# Fitting an antibody to a helix-turn-helix regulator

How do you grip a surface where charged, polar and greasy side chains sit side by side? Covering a greasy patch can help, but covering a polar group strips away its water, and something must compensate. That was the problem posed by our target, a helix-turn-helix transcriptional regulator from a Candidatus Fermentithermobacillaceae bacterium. Every structure and outcome here was computed, and none came from an assay.

The target sequence: MNRFSPSRLRTALQKSGMNQAELAGKMGVSRAALSRILRGLRSPNSRFIAALKRGFPNLPMEYFFEIRPPKEERPGRK

The starting antibody Fv: VH: QVQLQQSGAELMKPGASVKISCKSTGYSLTDFLMEWIKQRPGHGLEWIGEIIPKNGNTNYNEKFKGKATFTADTSSNTAYMQLSSLTFEDSAVYYCARGLLVTPLFFIDYWGQGTSVTVSS VL: DIVMTQSPSSLSASLGGRVTITCKASQDLSVVVGWYQHRPGKGPRLLIHYVSRLEPGIPSRFSGGGSGRDYSFNISNLEPEDIATYYCLQYDLTSTFGGGTKLEIK

Co-folded model of the target and the binder:
Amino acid sequence: MNRFSPSRLRTALQKSGMNQAELAGKMGVSRAALSRILRGLRSPNSRFIAALKRGFPNLPMEYFFEIRPPKEERPGRK
Amino acid sequence: QVQLQQSGAELMKPGASVKISCKSTGYSLTDFLMEWIKQRPGHGLEWIGEIIPKNGNTNYNEKFKGKATFTADTSSNTAYMQLSSLTFEDSAVYYCARGLLVTPLFFIDYWGQGTSVTVSS
Amino acid sequence: DIVMTQSPSSLSASLGGRVTITCKASQDLSVVVGWYQHRPGKGPRLLIHYVSRLEPGIPSRFSGGGSGRDYSFNISNLEPEDIATYYCLQYDLTSTFGGGTKLEIK
């Protein structure tokens, strides 16, 4: 099950060398929205998810989602 | 052409400190991470940590906190690792390697040639 | 701290053969697992990232898989250039290499 990961976003921010204000500016989102999403207090909407490309243009989008490899693939789940 | 050129081999005594340089050409140091990796003879690769040259922030493997210190000089496009209080266990080849900024995959796409540090009495 | 337990530590195989190398993580991982090749006299290089994604320019005879705590790496149709030490790597904020597998061609 793919779910947005605030922890992956926090790691990406830390490794980028940006602070929250810089990332919010680069993404074109409010600092308040970014802060709440980083803390896990608010789920990102589709606009925020699309804005991640502006914030992290070299990072594949799947990084920001917790992808749990199945222990065993169940028939018909695709 | 991207290249990472490390400083030469070092023969050191226990208790001393050594500073290894890693000069990057063909790209700006501030656009990437710099990774540091240790390889002891007969052992595998060991991640020491990384520096974010844009702001100087670092992430260390807990095992190497207090042993390794990273710095970067963005004007000379050069990263440094200092190893302090050298012991025989610090004898190894040390690599710098370029990691992608803002990617957790750390596409280490270019490696330095390695710097041999030998600690002997 | 995540530990990556890689096995075997060494192996010997014939040209044209197939080998499998495994890594077991000390806790469940998501997709932040990769595989490196370290040939004698060359720097290490990334072969596979995100468990199974082949890097551009890497031959398809290399492959990877796994989930949870159990990850595998395969080389088919072994060639002499495949003589190397192979490492798994877990990566996120911090990184951990497996102990390595030295491959020899007999």

HC and LC mark the antibody's heavy and light chains, each numbered sequentially; residues without either label belong to the target. At the outset, HC Glu50 formed a salt bridge with Lys15, HC Asn59 hydrogen-bonded to Gln14, and LC Tyr50 rested against Pro60. A script chose the replacements, and each variant was compared with the baseline, the best design up to that point.

## 1. HC 102 and LC 92

With HC valine 102 to glycine and LC aspartate 92 to asparagine, predicted binding was better than the baseline. In the third heavy-chain loop, HC Val102 had leaned on Ser16 and Phe56; glycine instead formed a backbone-to-backbone hydrogen bond with Lys15. LC Asn92 kept aspartate's hydrogen bonds to Lys15 and Tyr63 without its charge. Either change could have helped, and both were carried forward.

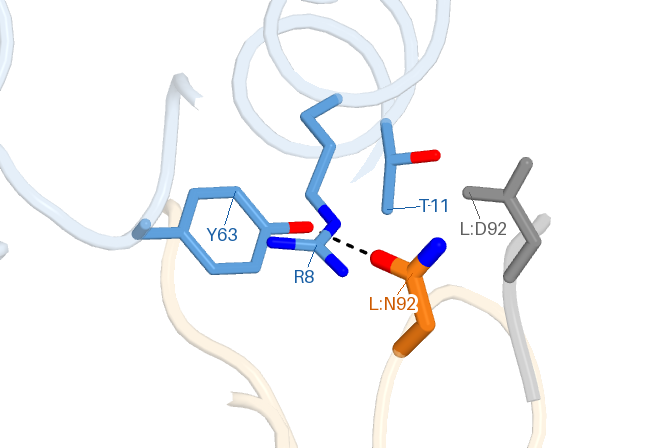
LC aspartate 92 to asparagine, with the old side chain gray, the new one orange, and target Arg8, Thr11 and Tyr63 blue. In every panel, a dashed line is a polar contact in that particular model; a bond that most other predictions lack is treated as absent in the text.

## 2. HC 103 and LC 92

The variant with HC threonine 103 to isoleucine and LC asparagine 92 to aspartate underperformed the baseline in predicted binding. HC Ile103 touched Asn58 but lost threonine's contact with Leu59. The restored aspartate gained a salt bridge to Arg8, yet sat near the negative Glu66. Repulsion or the lost packing may have outweighed that bridge.

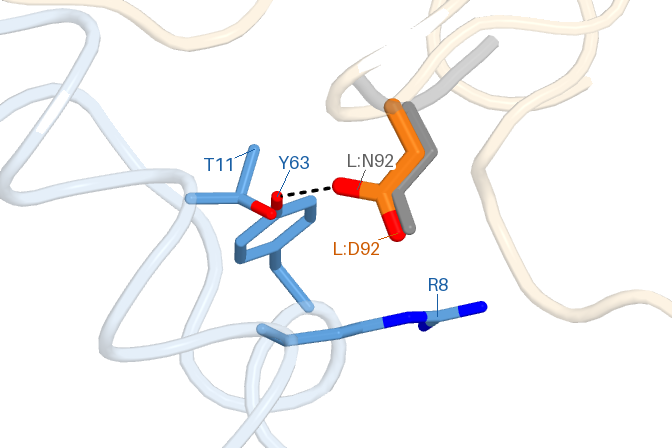
LC asparagine 92 to aspartate, beside Arg8, Thr11 and Tyr63.

## 3. HC 101 and LC 50

The predicted effect of HC leucine 101 to glycine with LC tyrosine 50 to leucine was roughly neutral. Glycine gave up Ser16, while LC Leu50 kept Pro60 but let go of Tyr63. Elsewhere, HC Gly102 lost its bond to Lys15 and LC Asn92 gained one to Thr11, perhaps in compensation. The baseline stayed.

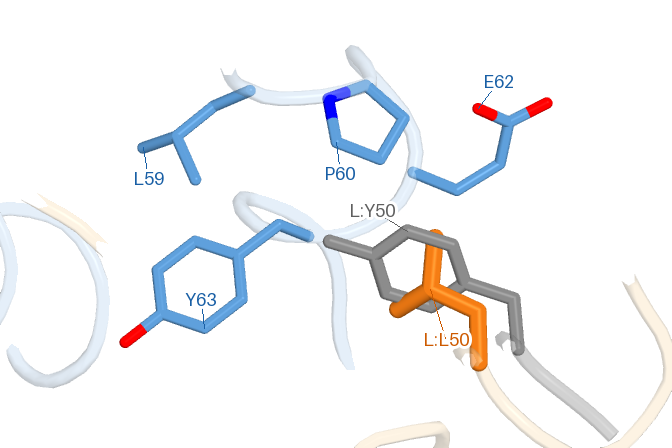
LC tyrosine 50 to leucine, beside Leu59, Pro60, Glu62 and Tyr63.

## 4. HC 54

Next came HC lysine 54 to leucine; the modelled binder underperformed the baseline. Both side chains lay against Gly17 from the second heavy-chain loop, so local packing explained little. With Glu22 nearby, losing the positive charge was a plausible cost.

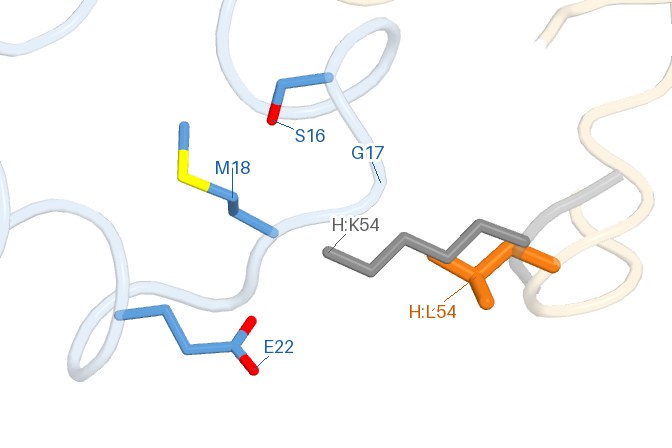
HC lysine 54 to leucine, beside Ser16, Gly17, Met18 and Glu22.

## 5. HC 59

Against the baseline, HC asparagine 59 to glycine was predicted to bind worse. The hydrogen bond to Gln14 disappeared with the amide. LC Asn92 also traded its bonds to Lys15 and Tyr63 for one to Arg8, suggesting that the original amide helped align the wider interface.

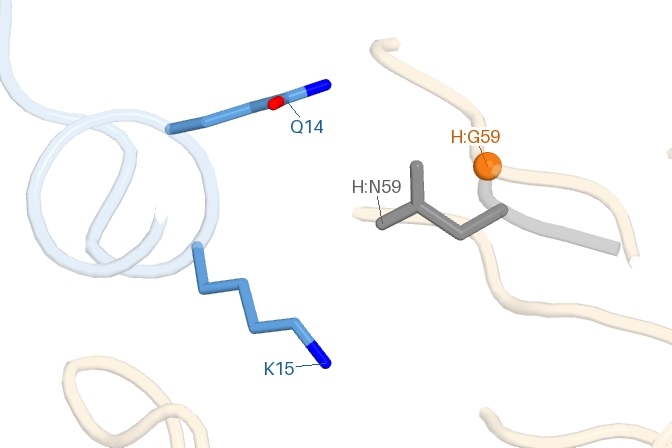
HC asparagine 59 to glycine, beside Gln14 and Lys15.

## 6. HC 55 and LC 92

The variant with HC asparagine 55 to leucine and LC asparagine 92 to serine fell below the baseline in predicted binding. Leucine settled against Gly17, which HC Asn55 had only grazed. The shorter LC Ser92 retained a hydrogen bond with Tyr63 but lost Lys15, and HC Asn59 released Gln14. The extra packing apparently did not cover those losses.

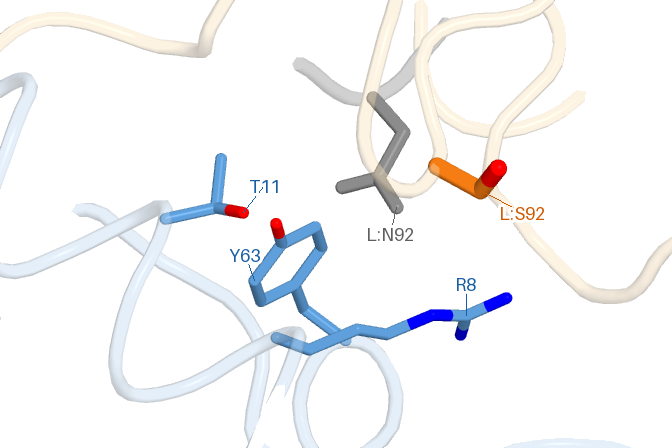
LC asparagine 92 to serine, beside Arg8, Thr11 and Tyr63.

## 7. HC 59

The effect of HC asparagine 59 to tyrosine on computed binding was negative. The ring lay against Gln14, but the hydrogen bond was gone. Since removing the side chain and enlarging it had both hurt, Gln14 seemed to prefer a compact polar partner.

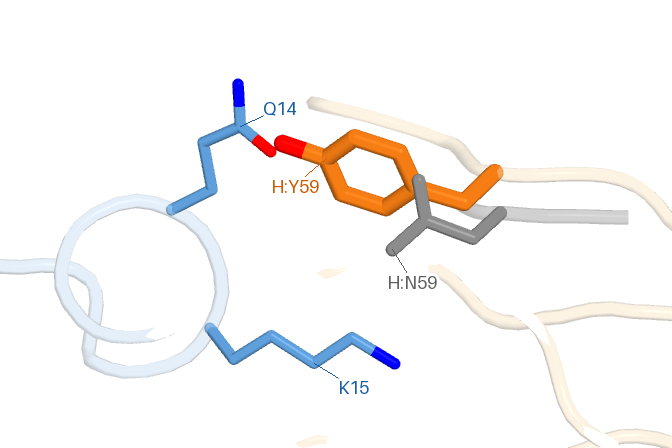
HC asparagine 59 to tyrosine, beside Gln14 and Lys15.

## 8. LC 32 and LC 91

Then came LC valine 32 to leucine with LC tyrosine 91 to isoleucine; the modelled binder outperformed the baseline. Valine had touched Tyr63, and the longer leucine reached Leu59 too, plausibly covering more greasy surface. LC Ile91 brushed Lys15, where tyrosine had made no lasting contact.

The pose also shifted. LC Ser30 and LC Val31 met Tyr63, LC Asn92 lost its bond to it, and HC Lys54 formed a salt bridge with Glu22. The credit could not be divided, and the pair entered the baseline.

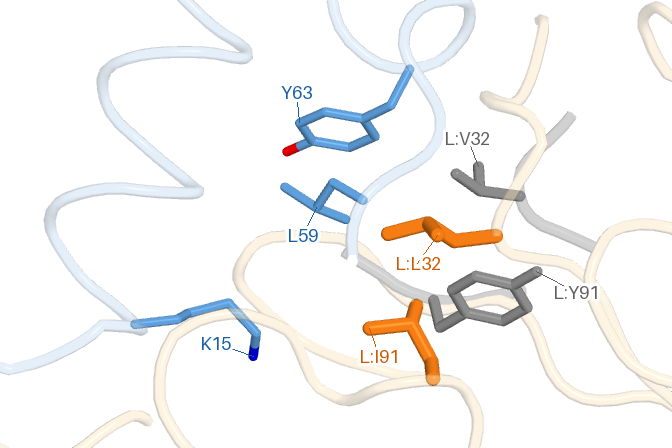
LC valine 32 to leucine and LC tyrosine 91 to isoleucine, beside Lys15, Leu59 and Tyr63, with the old binder laid onto the new pose.

## 9. HC 54

With HC lysine 54 to glutamate, predicted binding was far worse than the baseline. Lysine had touched Gly17 and paired with Glu22. No reliable pose emerged for the variant, so repulsion between the glutamates remained an inference, though it fitted the earlier loss with leucine.

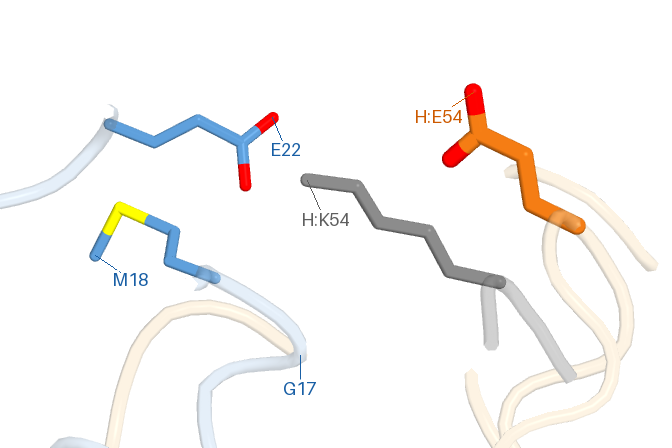
HC lysine 54 to glutamate, beside Gly17, Met18 and Glu22, with the variant laid onto the earlier design's pose.

## 10. HC 103 and LC 93

The variant with HC threonine 103 to arginine and LC leucine 93 to aspartate greatly underperformed the baseline in predicted binding. Arginine found no stable partner where threonine had touched Asn58 and Leu59. Aspartate kept the backbone bond to Lys15 but lost leucine's packing on Thr11 and Gln14. Both replacements had put charge where neutral side chains fitted, a likely cost.

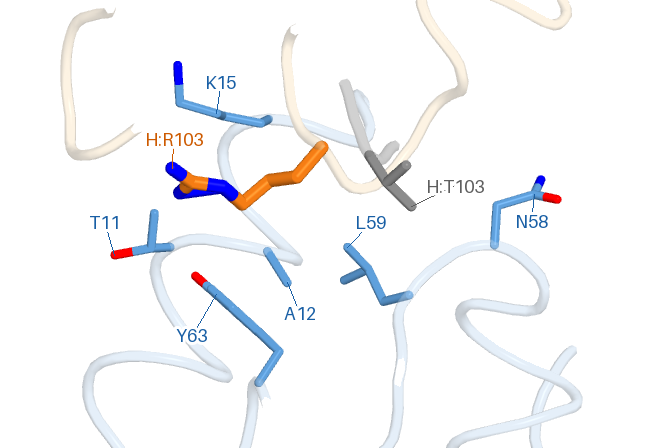
HC threonine 103 to arginine, beside Thr11, Ala12, Lys15, Asn58, Leu59 and Tyr63.

## 11. HC 102 and LC 32

The predicted effect of HC glycine 102 to aspartate with LC leucine 32 to valine was strongly negative. Aspartate hydrogen-bonded to Asn58, but brought charge where glycine had skimmed the greasy Phe56 and Leu59. Valine kept only Tyr63. The pose moved and the Glu22 salt bridge broke, leaving several possible causes.

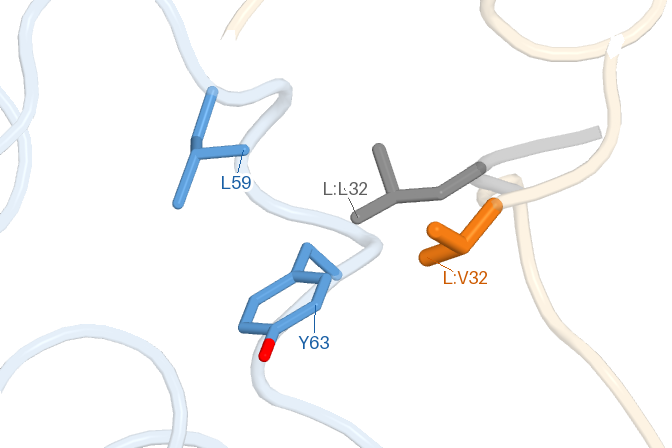
LC leucine 32 to valine, beside Leu59 and Tyr63.

## 12. LC 50 and LC 92

Next were LC tyrosine 50 to tryptophan and LC asparagine 92 to leucine; the modelled binder fell far below the baseline. Tryptophan still covered Pro60 but lost tyrosine's hydrogen bond to the Asn58 backbone. Leucine touched Arg8, and the bond to Lys15 vanished, as did HC Asn59's to Gln14. Greasy bulk seemed a poor substitute for these polar links.

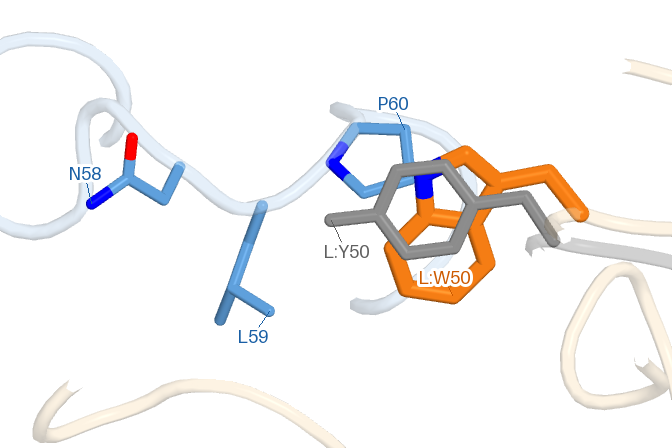
LC tyrosine 50 to tryptophan, beside Asn58, Leu59 and Pro60.

## 13. HC 33 and LC 31

Against the baseline, HC leucine 33 to aspartate with LC valine 31 to tryptophan was predicted to bind far worse. HC Leu33 had grazed Lys15, and LC Val31 had nestled against Glu62 and Tyr63. A partly buried charge or an oversized ring might have been responsible, but the variant gave no trustworthy pose to settle it.

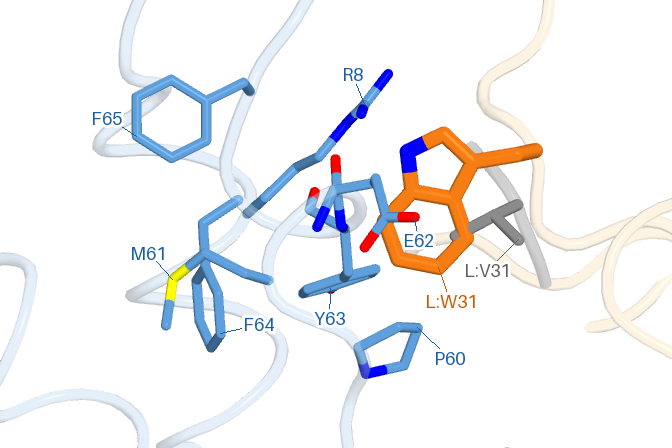
LC valine 31 to tryptophan, beside Arg8 and the stretch from Pro60 to Phe65, with the variant laid onto the earlier design's pose.

## 14. HC 101 and LC 29

The variant with HC leucine 101 to isoleucine and LC leucine 29 to isoleucine greatly underperformed the baseline in predicted binding. Their own contacts, with Ser16 and faintly with Arg8 respectively, were unchanged. But LC Ser30 and LC Val31 lost Tyr63, and LC Leu32 lost Leu59. Branching closer to the backbone may have reshaped the first light-chain loop.

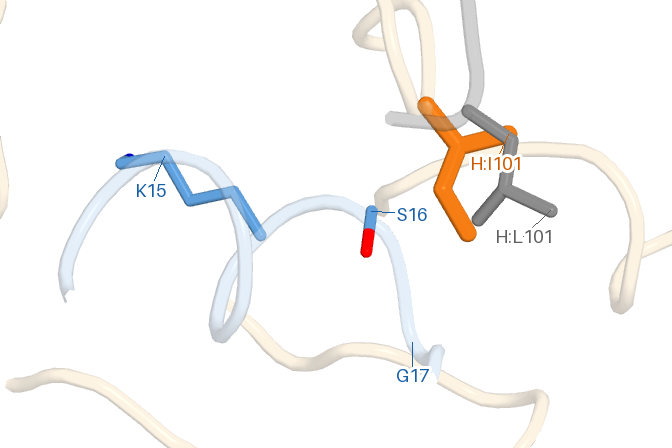
HC leucine 101 to isoleucine, beside Lys15, Ser16 and Gly17.

## 15. HC 100

The effect of HC leucine 100 to glycine on computed binding was strongly positive. Neither residue made a lasting target contact, so look at the neighbors. HC Leu105 took over Leu59 from HC Thr103 and LC Leu32, HC Phe106 settled onto Ala12 and Lys15, and HC Leu101 left Ser16. Glycine probably let the loop adopt a better-fitting shape. This variant became the baseline.

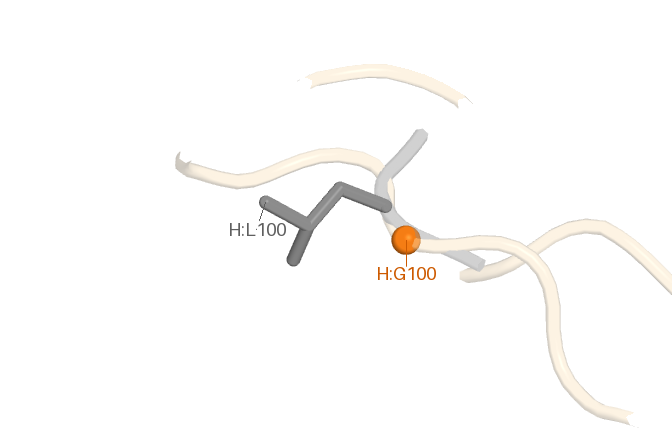
HC leucine 100 to glycine, with no target residue close enough to draw.

## 16. HC 54 and HC 103

Then came HC lysine 54 to arginine with HC threonine 103 to asparagine; the modelled binder underperformed the baseline. Arginine preserved the Gly17 contact and the Glu22 salt bridge, while asparagine only brushed Asn58, against which threonine had packed. That cast suspicion on HC 103 without clearing the arginine.

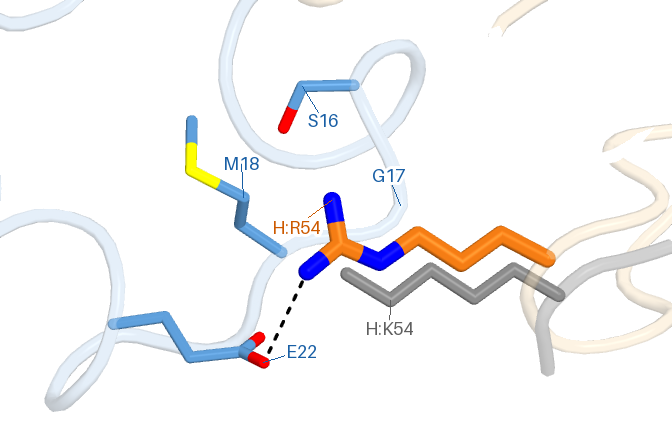
HC lysine 54 to arginine, beside Ser16, Gly17, Met18 and Glu22.

## 17. HC 106 and LC 93

With HC phenylalanine 106 to leucine and LC leucine 93 to threonine, predicted binding was far worse than the baseline. HC Leu106 lost the ring's hold on Ala12 and Lys15. LC Thr93 exchanged packing on Thr11 and Gln14 for hydrogen bonds to Thr11 and Lys15. Those bonds apparently could not repay the lost nonpolar cover on this helix.

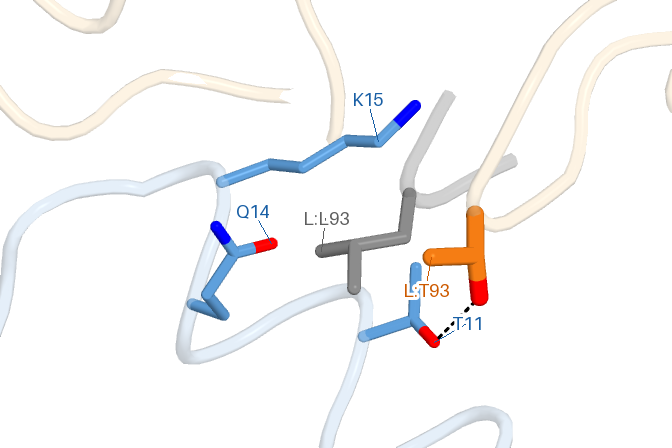
LC leucine 93 to threonine, beside Thr11, Gln14 and Lys15.

## 18. HC 50 and HC 52

The variant with HC glutamate 50 to glutamine and HC isoleucine 52 to leucine roughly paralleled the baseline in predicted binding. The Lys15 salt bridge became a hydrogen bond, and leucine only skimmed Lys15, where isoleucine had packed. HC Lys54 lost Gly17 and Glu22, while LC Leu93 regained a backbone bond to Lys15. The contacts did not explain the tie, and the baseline stayed.

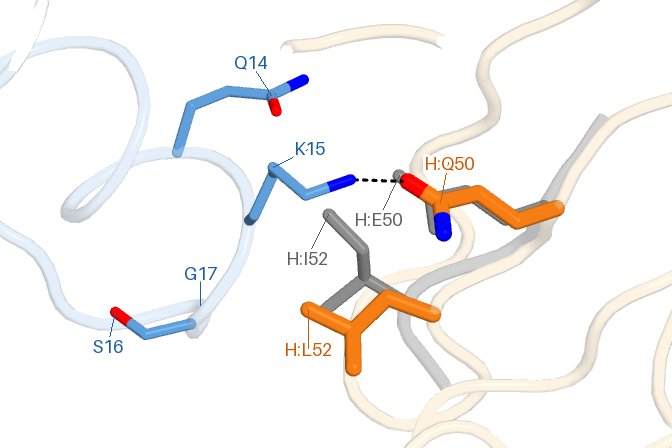
HC isoleucine 52 to leucine and HC glutamate 50 to glutamine, beside Gln14, Lys15, Ser16 and Gly17.

## What the predictions favored

Variant 15 was the best overall, with a confidently modelled interface and far better predicted binding than the start. It carried HC Gly100, HC Gly102, LC Leu32, LC Ile91 and LC Asn92.

Its sequence: VH: QVQLQQSGAELMKPGASVKISCKSTGYSLTDFLMEWIKQRPGHGLEWIGEIIPKNGNTNYNEKFKGKATFTADTSSNTAYMQLSSLTFEDSAVYYCARGGLGTPLFFIDYWGQGTSVTVSS VL: DIVMTQSPSSLSASLGGRVTITCKASQDLSVLVGWYQHRPGKGPRLLIHYVSRLEPGIPSRFSGGGSGRDYSFNISNLEPEDIATYYCLQINLTSTFGGGTKLEIK

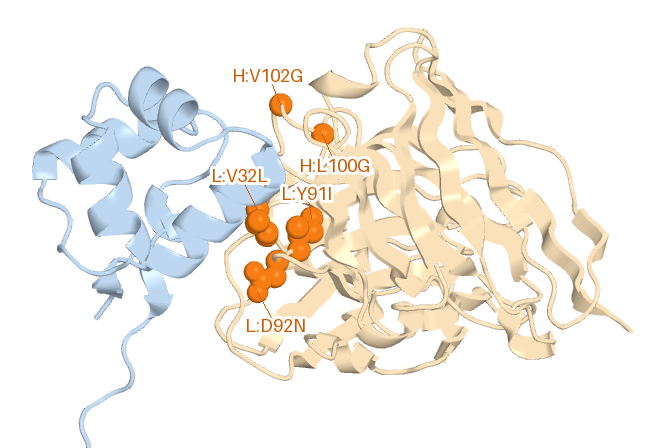
The final complex, with the target pale blue, the binder pale orange, and side chains that differ from the start as orange spheres.

Around Lys15, the predictions favored a polar partner at HC 50, a neutral amide at LC 92, and nonpolar cover from HC Ile52 and HC Phe106. Next door, Gln14 suited a compact amide at HC 59 and a leucine at LC 93. Near Glu22, they favored lysine at HC 54, although its salt bridge could be lost in a variant that tied.

The patch from Asn58 to Tyr63 suited close packing by HC Thr103, HC Leu105, LC Val31 and LC Leu32, with LC Tyr50 covering Pro60. Glycines at HC 100 and HC 102 appeared to help the heavy-chain loop fit.

The predictions argued against negative charge at HC 54 and against losing the amide at HC 59. Less certainly, because the replacements came in pairs, they disfavored new charges at packing positions, tryptophan at LC 31 or LC 50, and changes that pulled the first light-chain loop off Tyr63.